# Editing a minibinder against KefF

The target is the bacterial glutathione-regulated potassium-efflux system oxidoreductase KefF.

Target sequence: MVLVIYAHPYPNRSRANRALLGAASQVDGIEVRSLYDLYPDFNIDMEAEQQALVRATAVVWQHPMYWYSVPGLLKHWFDKVLLRGWAYGPGGRALEGKRCLWVTTTGGDPQAFRPEGMHAHPFESFVPPVEQTARFCHMTWEPPLVLHDAHHLPDAEMAHVIDDYRARLRALCAPESRAAGATAEVARG

Starting binder: MMTKEEVKEELLKIGDKYGFSDETKKNLIKNFERKVKKGKIKNPEEYLKWFLFRVQVEYQKFI

Folding the sequences together gives this model.
Amino acid sequence: MVLVIYAHPYPNRSRANRALLGAASQVDGIEVRSLYDLYPDFNIDMEAEQQALVRATAVVWQHPMYWYSVPGLLKHWFDKVLLRGWAYGPGGRALEGKRCLWVTTTGGDPQAFRPEGMHAHPFESFVPPVEQTARFCHMTWEPPLVLHDAHHLPDAEMAHVIDDYRARLRALCAPESRAAGATAEVARG
Amino acid sequence: MMTKEEVKEELLKIGDKYGFSDETKKNLIKNFERKVKKGKIKNPEEYLKWFLFRVQVEYQKFI
């Protein structure tokens, strides 16, 4: 079972993130936990979240990029859920071997992620903090799915990204005999 | 001093202002009621003040 932790703040939820979430709902074996809908008051139920994680063989963190990182409630989720002695540290092996897929969207031109661009750094420079969070919890990091310029993406390109995301999710649901990074074109279930 | 019902009404108004779905508003009310039942909130008005501060900080200032 794949657990999607979806974190999109109110009020202006993006078309791209809604479409990606819609794609997830079409795949068997996906559980979605929308943090801003479950916990609009930021009062996370740590036990419920840890129980959901235990059931999962793969975890997806899906969110828009906020301040070059995760939205506040997802960061709070890290703090409240990924506890010493459970997710990391002595005896903290609850997530060991689970696959982790980062799915994030940006509002801007991918060319802005260059030394001469608005964001000054290649996008790859912003990956390590999230990747290391997963690795520190003993998870296996999957190649991220990053959707740039989400506000202006033509419908045809959006459909291709949606198909790709659905295929990635089906591959995560499959038995662990998968070929690494292979196309996950699977017949609709 | 506000009653629990008055606080619920204000929470729903805030939810509408920020575009919460009906399901999300139900979750907000359930979370409030759970905290009251467990004794974690002695004063319902204090919860409302905290929630109002939270939404002003978290929901209107990100890209």

All structures here were modeled, and the binding outcomes are predictions drawn from them, not measurements.

## Step 1: Glu23→Ser + Lys35→Leu + Pro44→Leu

Computed binding went up, and this became the working design. On the binder's second helix, Ser23 gained a hydrogen bond to target Asp37, an acid that glutamate may have repelled. Binder Thr24 and Asn27 also added bonds to Asp37, though Thr24 left target Tyr10. Leu35 lay against target Asn43 as lysine had, and position 44 stayed off the interface. No edit can be credited alone.

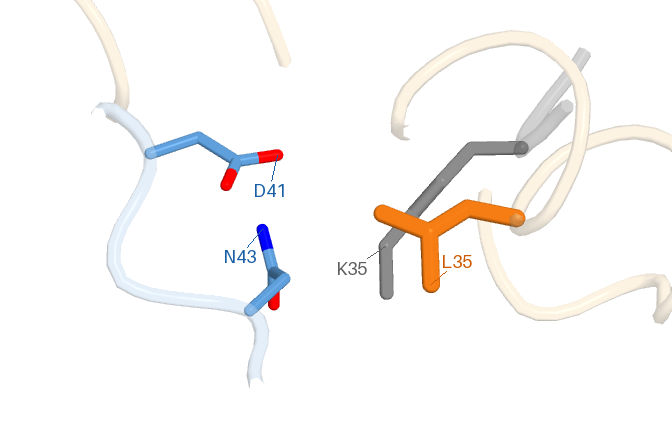
Lys35→Leu near target Asp41 and Asn43, with the old side chain gray, the new one orange and target residues blue. Throughout, dashed lines are the polar contacts of just the one model drawn; a bond that most other predictions lack is treated as absent in the text.

## Step 2: Ser21→Arg + Asn27→Trp + Asn31→Ser

This variant was a far poorer predicted binder and was dropped. Loop residue Ser21 had only grazed the target, but the binder's Asn27 had hydrogen-bonded to target Asp37, and its Asn31 to target Leu38 and Asp41. Losing those bonds may have mattered, though the model could not place the variant reliably.

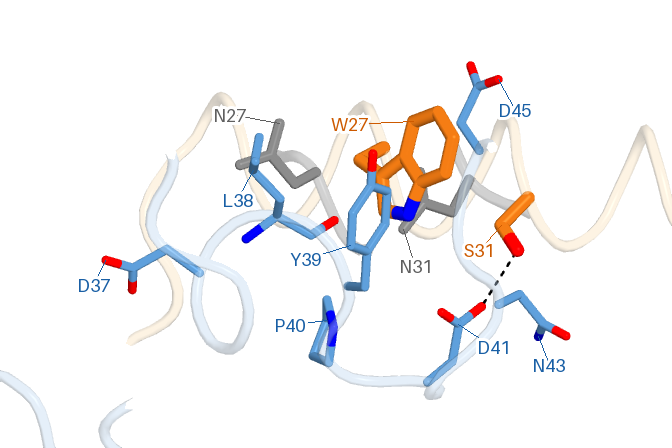
Asn27→Trp + Asn31→Ser beside target Asp37, Leu38 and Asp41.

## Step 3: Arg54→Ile

Computed binding rose sharply, and the edit was kept. Both residues, on the binder's third helix, rested against target Phe42, but compact, nonpolar isoleucine probably suits that ring better than a flexible, charged chain. Nearby, binder Trp50 gained a hydrogen bond to the backbone of target Asp41, and binder Tyr47 settled against the same residue.

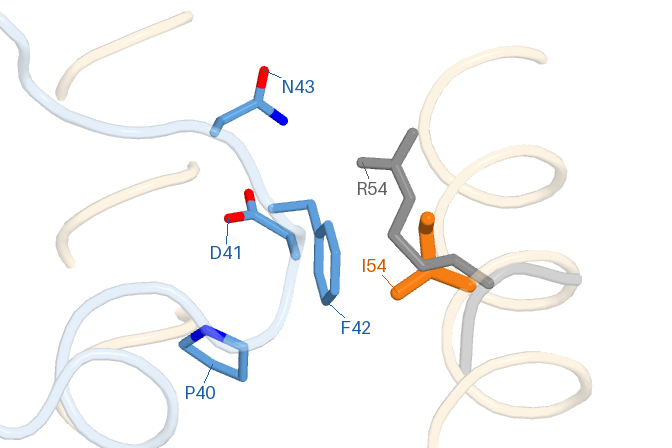
Arg54→Ile with target Asp41 and Phe42.

## Step 4: Thr24→His + Asn27→Ile

The pair was predicted to bind much worse and was discarded. His24 still bonded to target Asp37 but lost threonine's backbone bond and its contact with target Pro40. Ile27 touched both residues, but its side chain cannot hydrogen-bond. Binder Ser23 and Asn31 also lost their bonds to the target's aspartates, suggesting a disturbed polar network.

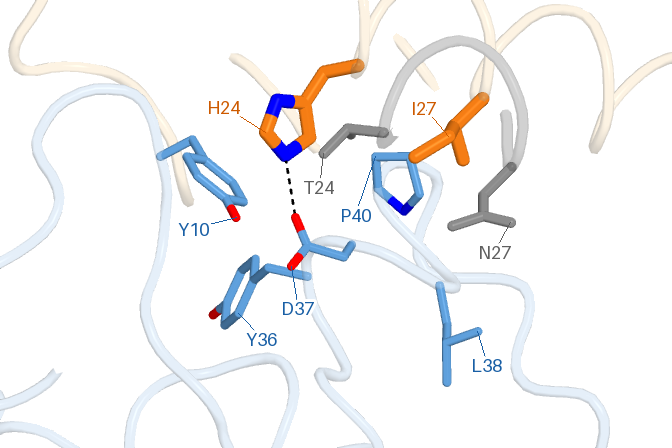
Thr24→His + Asn27→Ile near target Asp37 and Pro40.

## Step 5: Ser23→Tyr + Thr24→His + Trp50→Lys

By the model, this variant was far less likely to bind, so the working design stood. Tyr23 leaned on target Asp37 without serine's hydrogen bond, His24 again missed target Pro40, and Lys50 lost tryptophan's bond to target Asp41. Binder Asn27 gave up a bond too, so the larger residues may have crowded Asp37.

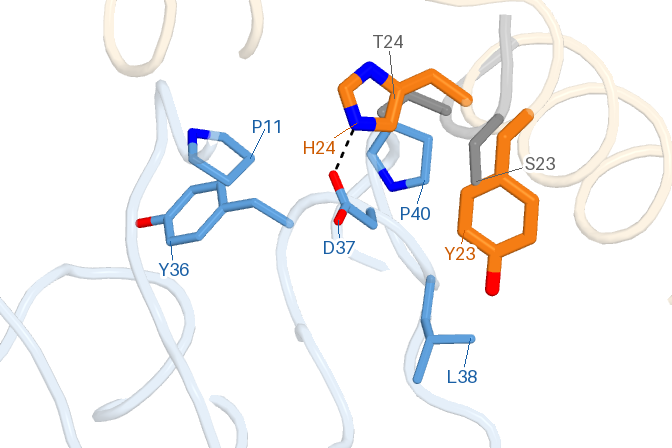
Ser23→Tyr + Thr24→His around target Asp37 and Pro40.

## Step 6: Ile63→Asn

Computed binding was essentially unchanged, and isoleucine stayed. Neither version of the binder's last residue made lasting contact with the target.

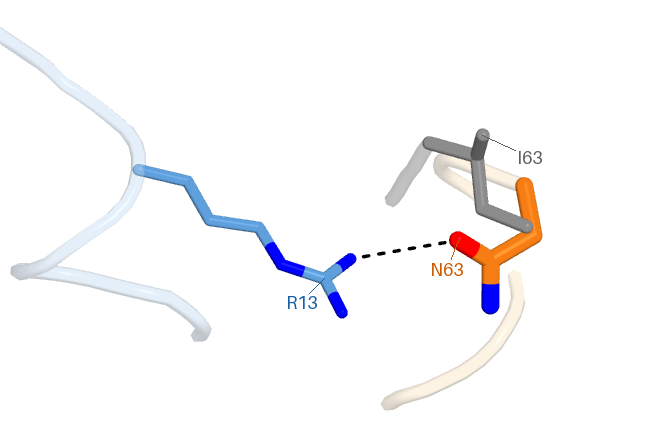
Ile63→Asn with target Arg13.

## Step 7: Val55→Ala + Phe62→Asn

The result was a better predicted binder and became the working design. Position 55 was off the interface before and after. Phe62 had touched target Pro9, Tyr10 and Tyr66, whereas Asn62 met only Tyr10. Binder Glu58 and Lys61 now engaged Tyr10 too, and binder Tyr59 shifted from Tyr10 to target Pro40. Smaller side chains may have let the third helix seat better, though neither edit was tested alone.

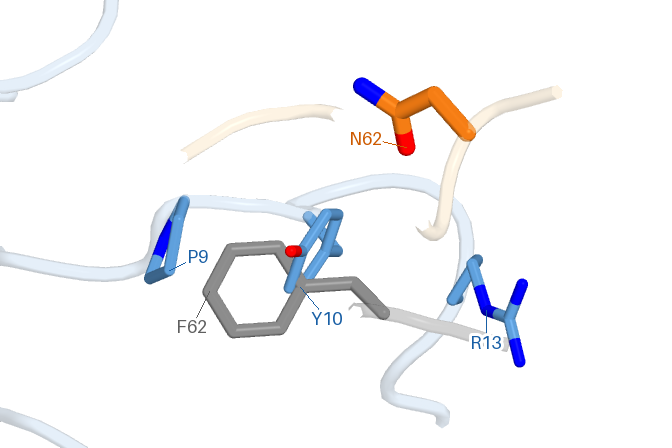
Phe62→Asn near target Pro9, Tyr10 and Arg13, with the old binder laid onto the new pose.

## Step 8: Ser23→His + Leu35→Ser + Lys61→Trp

Computed binding went down, and the edits were set aside. His23 kept a hydrogen bond to target Asp37, while Ser35 traded packing against target Asn43 for a hydrogen bond. Trp61 stayed against target Tyr10 but lost the backbone bond to target Arg13. Binder Trp50 also let go of target Asp41. The contacts do not single out a cause.

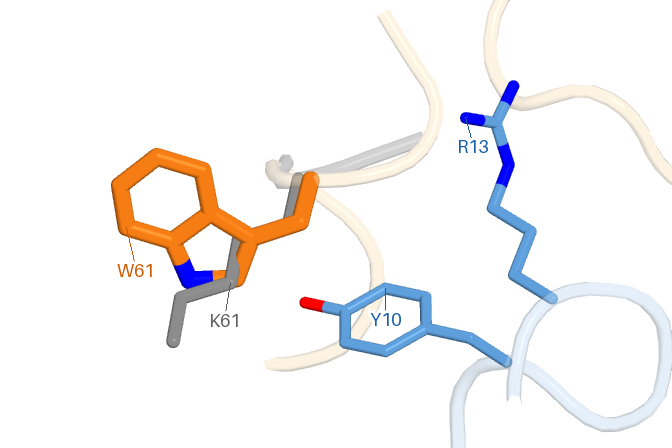
Lys61→Trp beside target Tyr10 and Arg13.

## Step 9: Leu28→Tyr + Trp50→Glu + Tyr59→Phe

This combination was predicted to bind far worse and was rejected. With no dependable model of the complex, the reasons are guesses. Tyr28 may have been too large for leucine's place against target Pro40 and Asp41, Glu50 could have repelled Asp41, and Phe59 lacked the hydroxyl that probably bonded to Pro40's backbone.

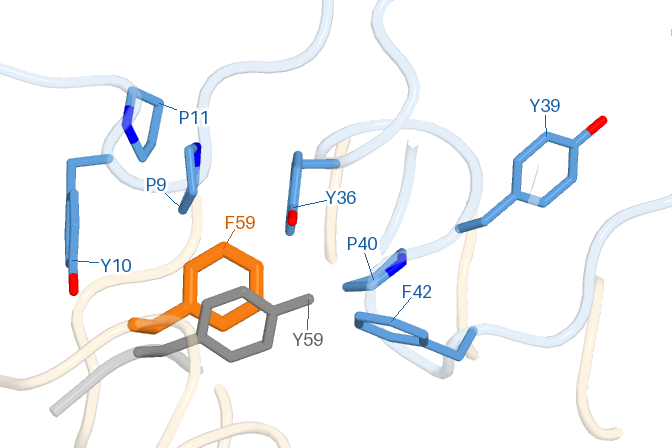
Tyr59→Phe among target Tyr36, Pro40 and Phe42.

## Step 10: Lys38→Met

The model found binding about as likely as before, and lysine remained. At the end of the binder's second helix, it had only brushed target Glu47, so methionine's lack of contact apparently cost little.

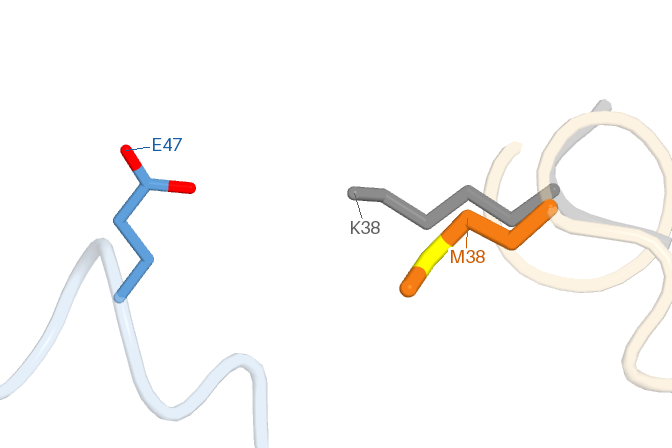
Lys38→Met with target Glu47.

## Step 11: Asn31→Asp + Phe51→Ala

Computed binding fell steeply, and neither edit was kept. Binder Asn31 had hydrogen-bonded to target Asp41, and binder Phe51 had lain against it. Replacing a donor with a like charge while removing the ring plausibly undermined this site, though the variant's placement was too uncertain to tell.

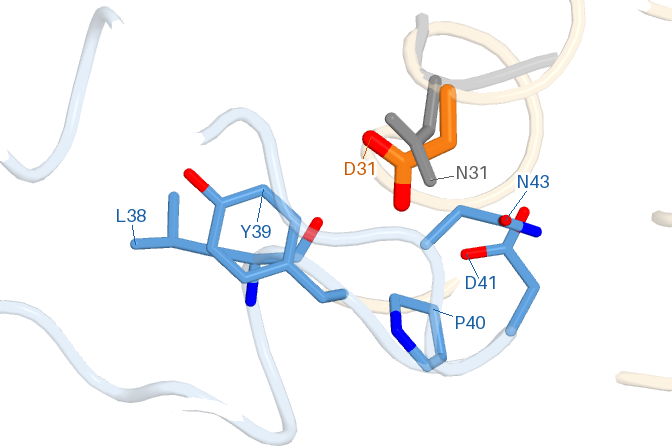
Asn31→Asp near target Asp41 and Asn43, with the variant laid onto the earlier design's pose.

## Step 12: Thr24→Asn

This edit gave a poorer predicted binder, so threonine stayed. Asn24 preserved the hydrogen bonds to target Asp37 but lost the close packing against Asp37 and Pro40. Histidine had also lost Pro40, which suggests that threonine's branched shape matters alongside its hydroxyl.

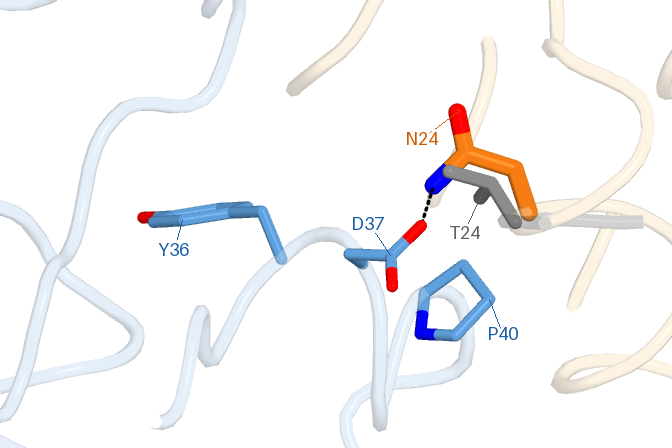
Thr24→Asn beside target Asp37 and Pro40.

## Step 13: Phe20→Leu + Trp50→Gln + Tyr59→Trp

Computed binding held about level, and the working design was retained. Leu20, in a binder loop, scarcely reached target Pro40, and Gln50 lost the bond to target Asp41. Trp59 left target Tyr36 for Tyr10, kept touching Pro40, and bonded to the backbone of Pro9 instead of Pro40. Binder Phe51 and Ile54 gained contacts with Pro40 and Asp41 respectively, perhaps offsetting the losses.

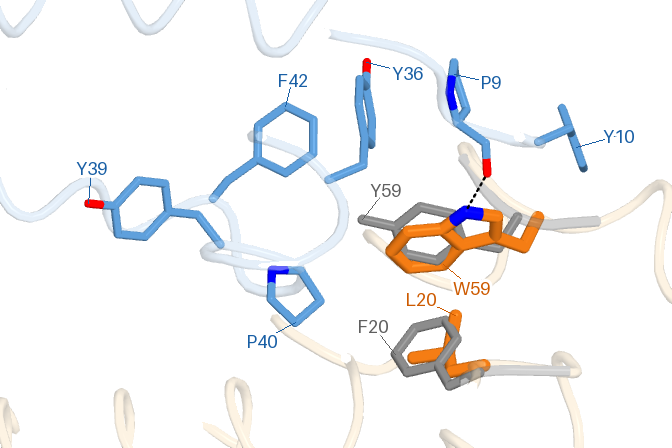
Phe20→Leu + Tyr59→Trp near target Pro9, Tyr10 and Pro40.

## Step 14: Phe20→Leu + Lys40→Glu

The variant was predicted to bind about equally well and was not adopted. As Leu20 withdrew from target Pro40, binder Phe51 again made contact there. Binder loop position 40 stayed clear of the target with either charge. Binder Lys61 lost its backbone bond to target Arg13 without evident cost.

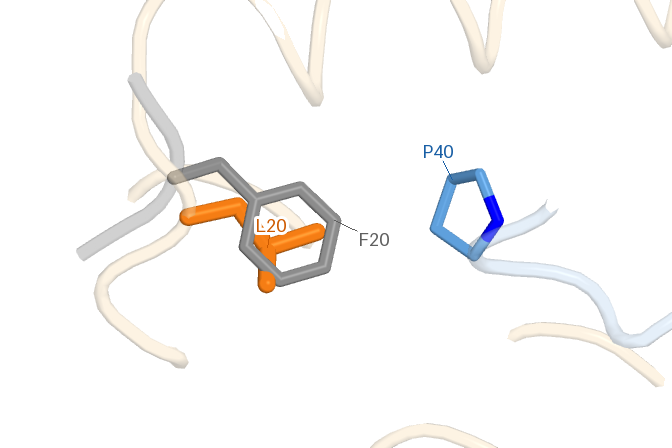
Phe20→Leu with target Pro40.

## Step 15: Arg34→Ser + Tyr59→Ile + Asn62→Tyr

These edits left the binder much less likely to bind, by the model, and were dropped. Ser34 lost arginine's salt bridge to target Asp45 and its bond to the backbone of target Asn43. Ile59 abandoned target Tyr36 and Pro40 for Tyr10, and Tyr62 moved from Tyr10 to target Tyr66. Binder Glu58 and Lys61 lost Tyr10 as well, so both helices probably suffered.

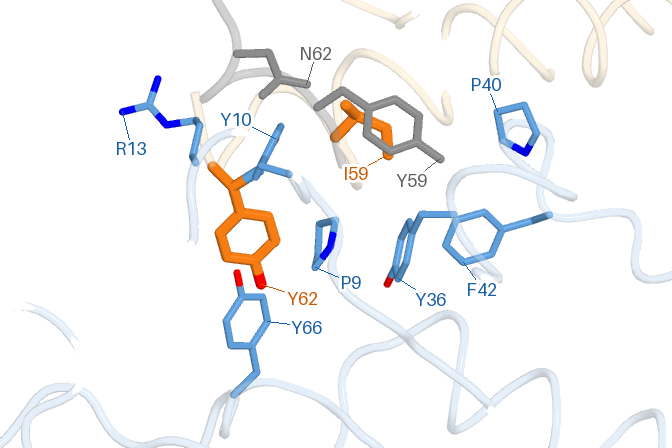
Tyr59→Ile + Asn62→Tyr among target Tyr10, Tyr36, Pro40 and Tyr66.

## Step 16: Asn62→Ala

Computed binding hardly moved, and asparagine was kept. Ala62 still touched target Tyr10 and added a backbone bond to target Arg13, suggesting that this position did not need an amide.

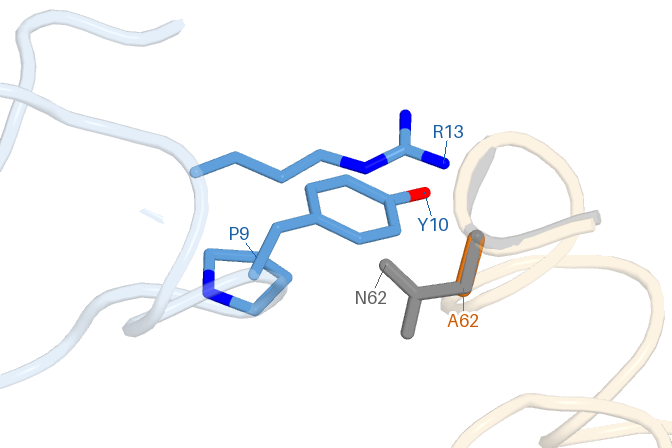
Asn62→Ala near target Tyr10 and Arg13.

## The final design

The best design came from step 7 and carried Glu23→Ser + Lys35→Leu + Pro44→Leu + Arg54→Ile + Val55→Ala + Phe62→Asn. It was a far better predicted binder than the start, with a confidently modeled interface.

Final binder: MMTKEEVKEELLKIGDKYGFSDSTKKNLIKNFERLVKKGKIKNLEEYLKWFLFIAQVEYQKNI

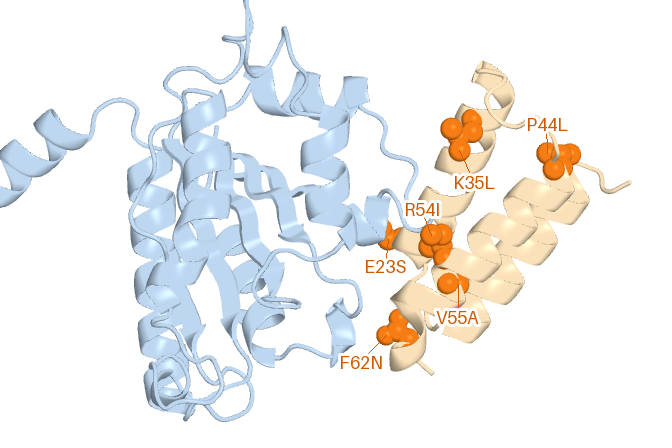
The final complex, with the target pale blue, the binder pale orange and side chains that differ from the start as orange spheres.

## What KefF wants from a binder

The predictions favor compact hydrogen-bond donors at the target's aspartates: binder Ser23, Thr24 and Asn27 at Asp37, and binder Asn31 at Asp41, surrounded by Leu28, Tyr47 and Phe51. Threonine at 24 also fits against target Pro40. Target Phe42 appears to prefer a nonpolar partner, with Ile54 the clearest single gain.

Grouped edits give weaker support for binder Arg34 opposite target Asp45, an aromatic donor at binder position 59 near target Pro40, and a small residue at 62 beside target Tyr10. Binder positions 20, 38, 40 and 63 tolerated the changes tried, and Trp50 was replaceable in one combination.

The predictions argue against bulky residues around target Asp37, acidic ones facing either aspartate of the central site, and swaps that keep hydrogen bonds but give up close packing, as Thr24→Asn did.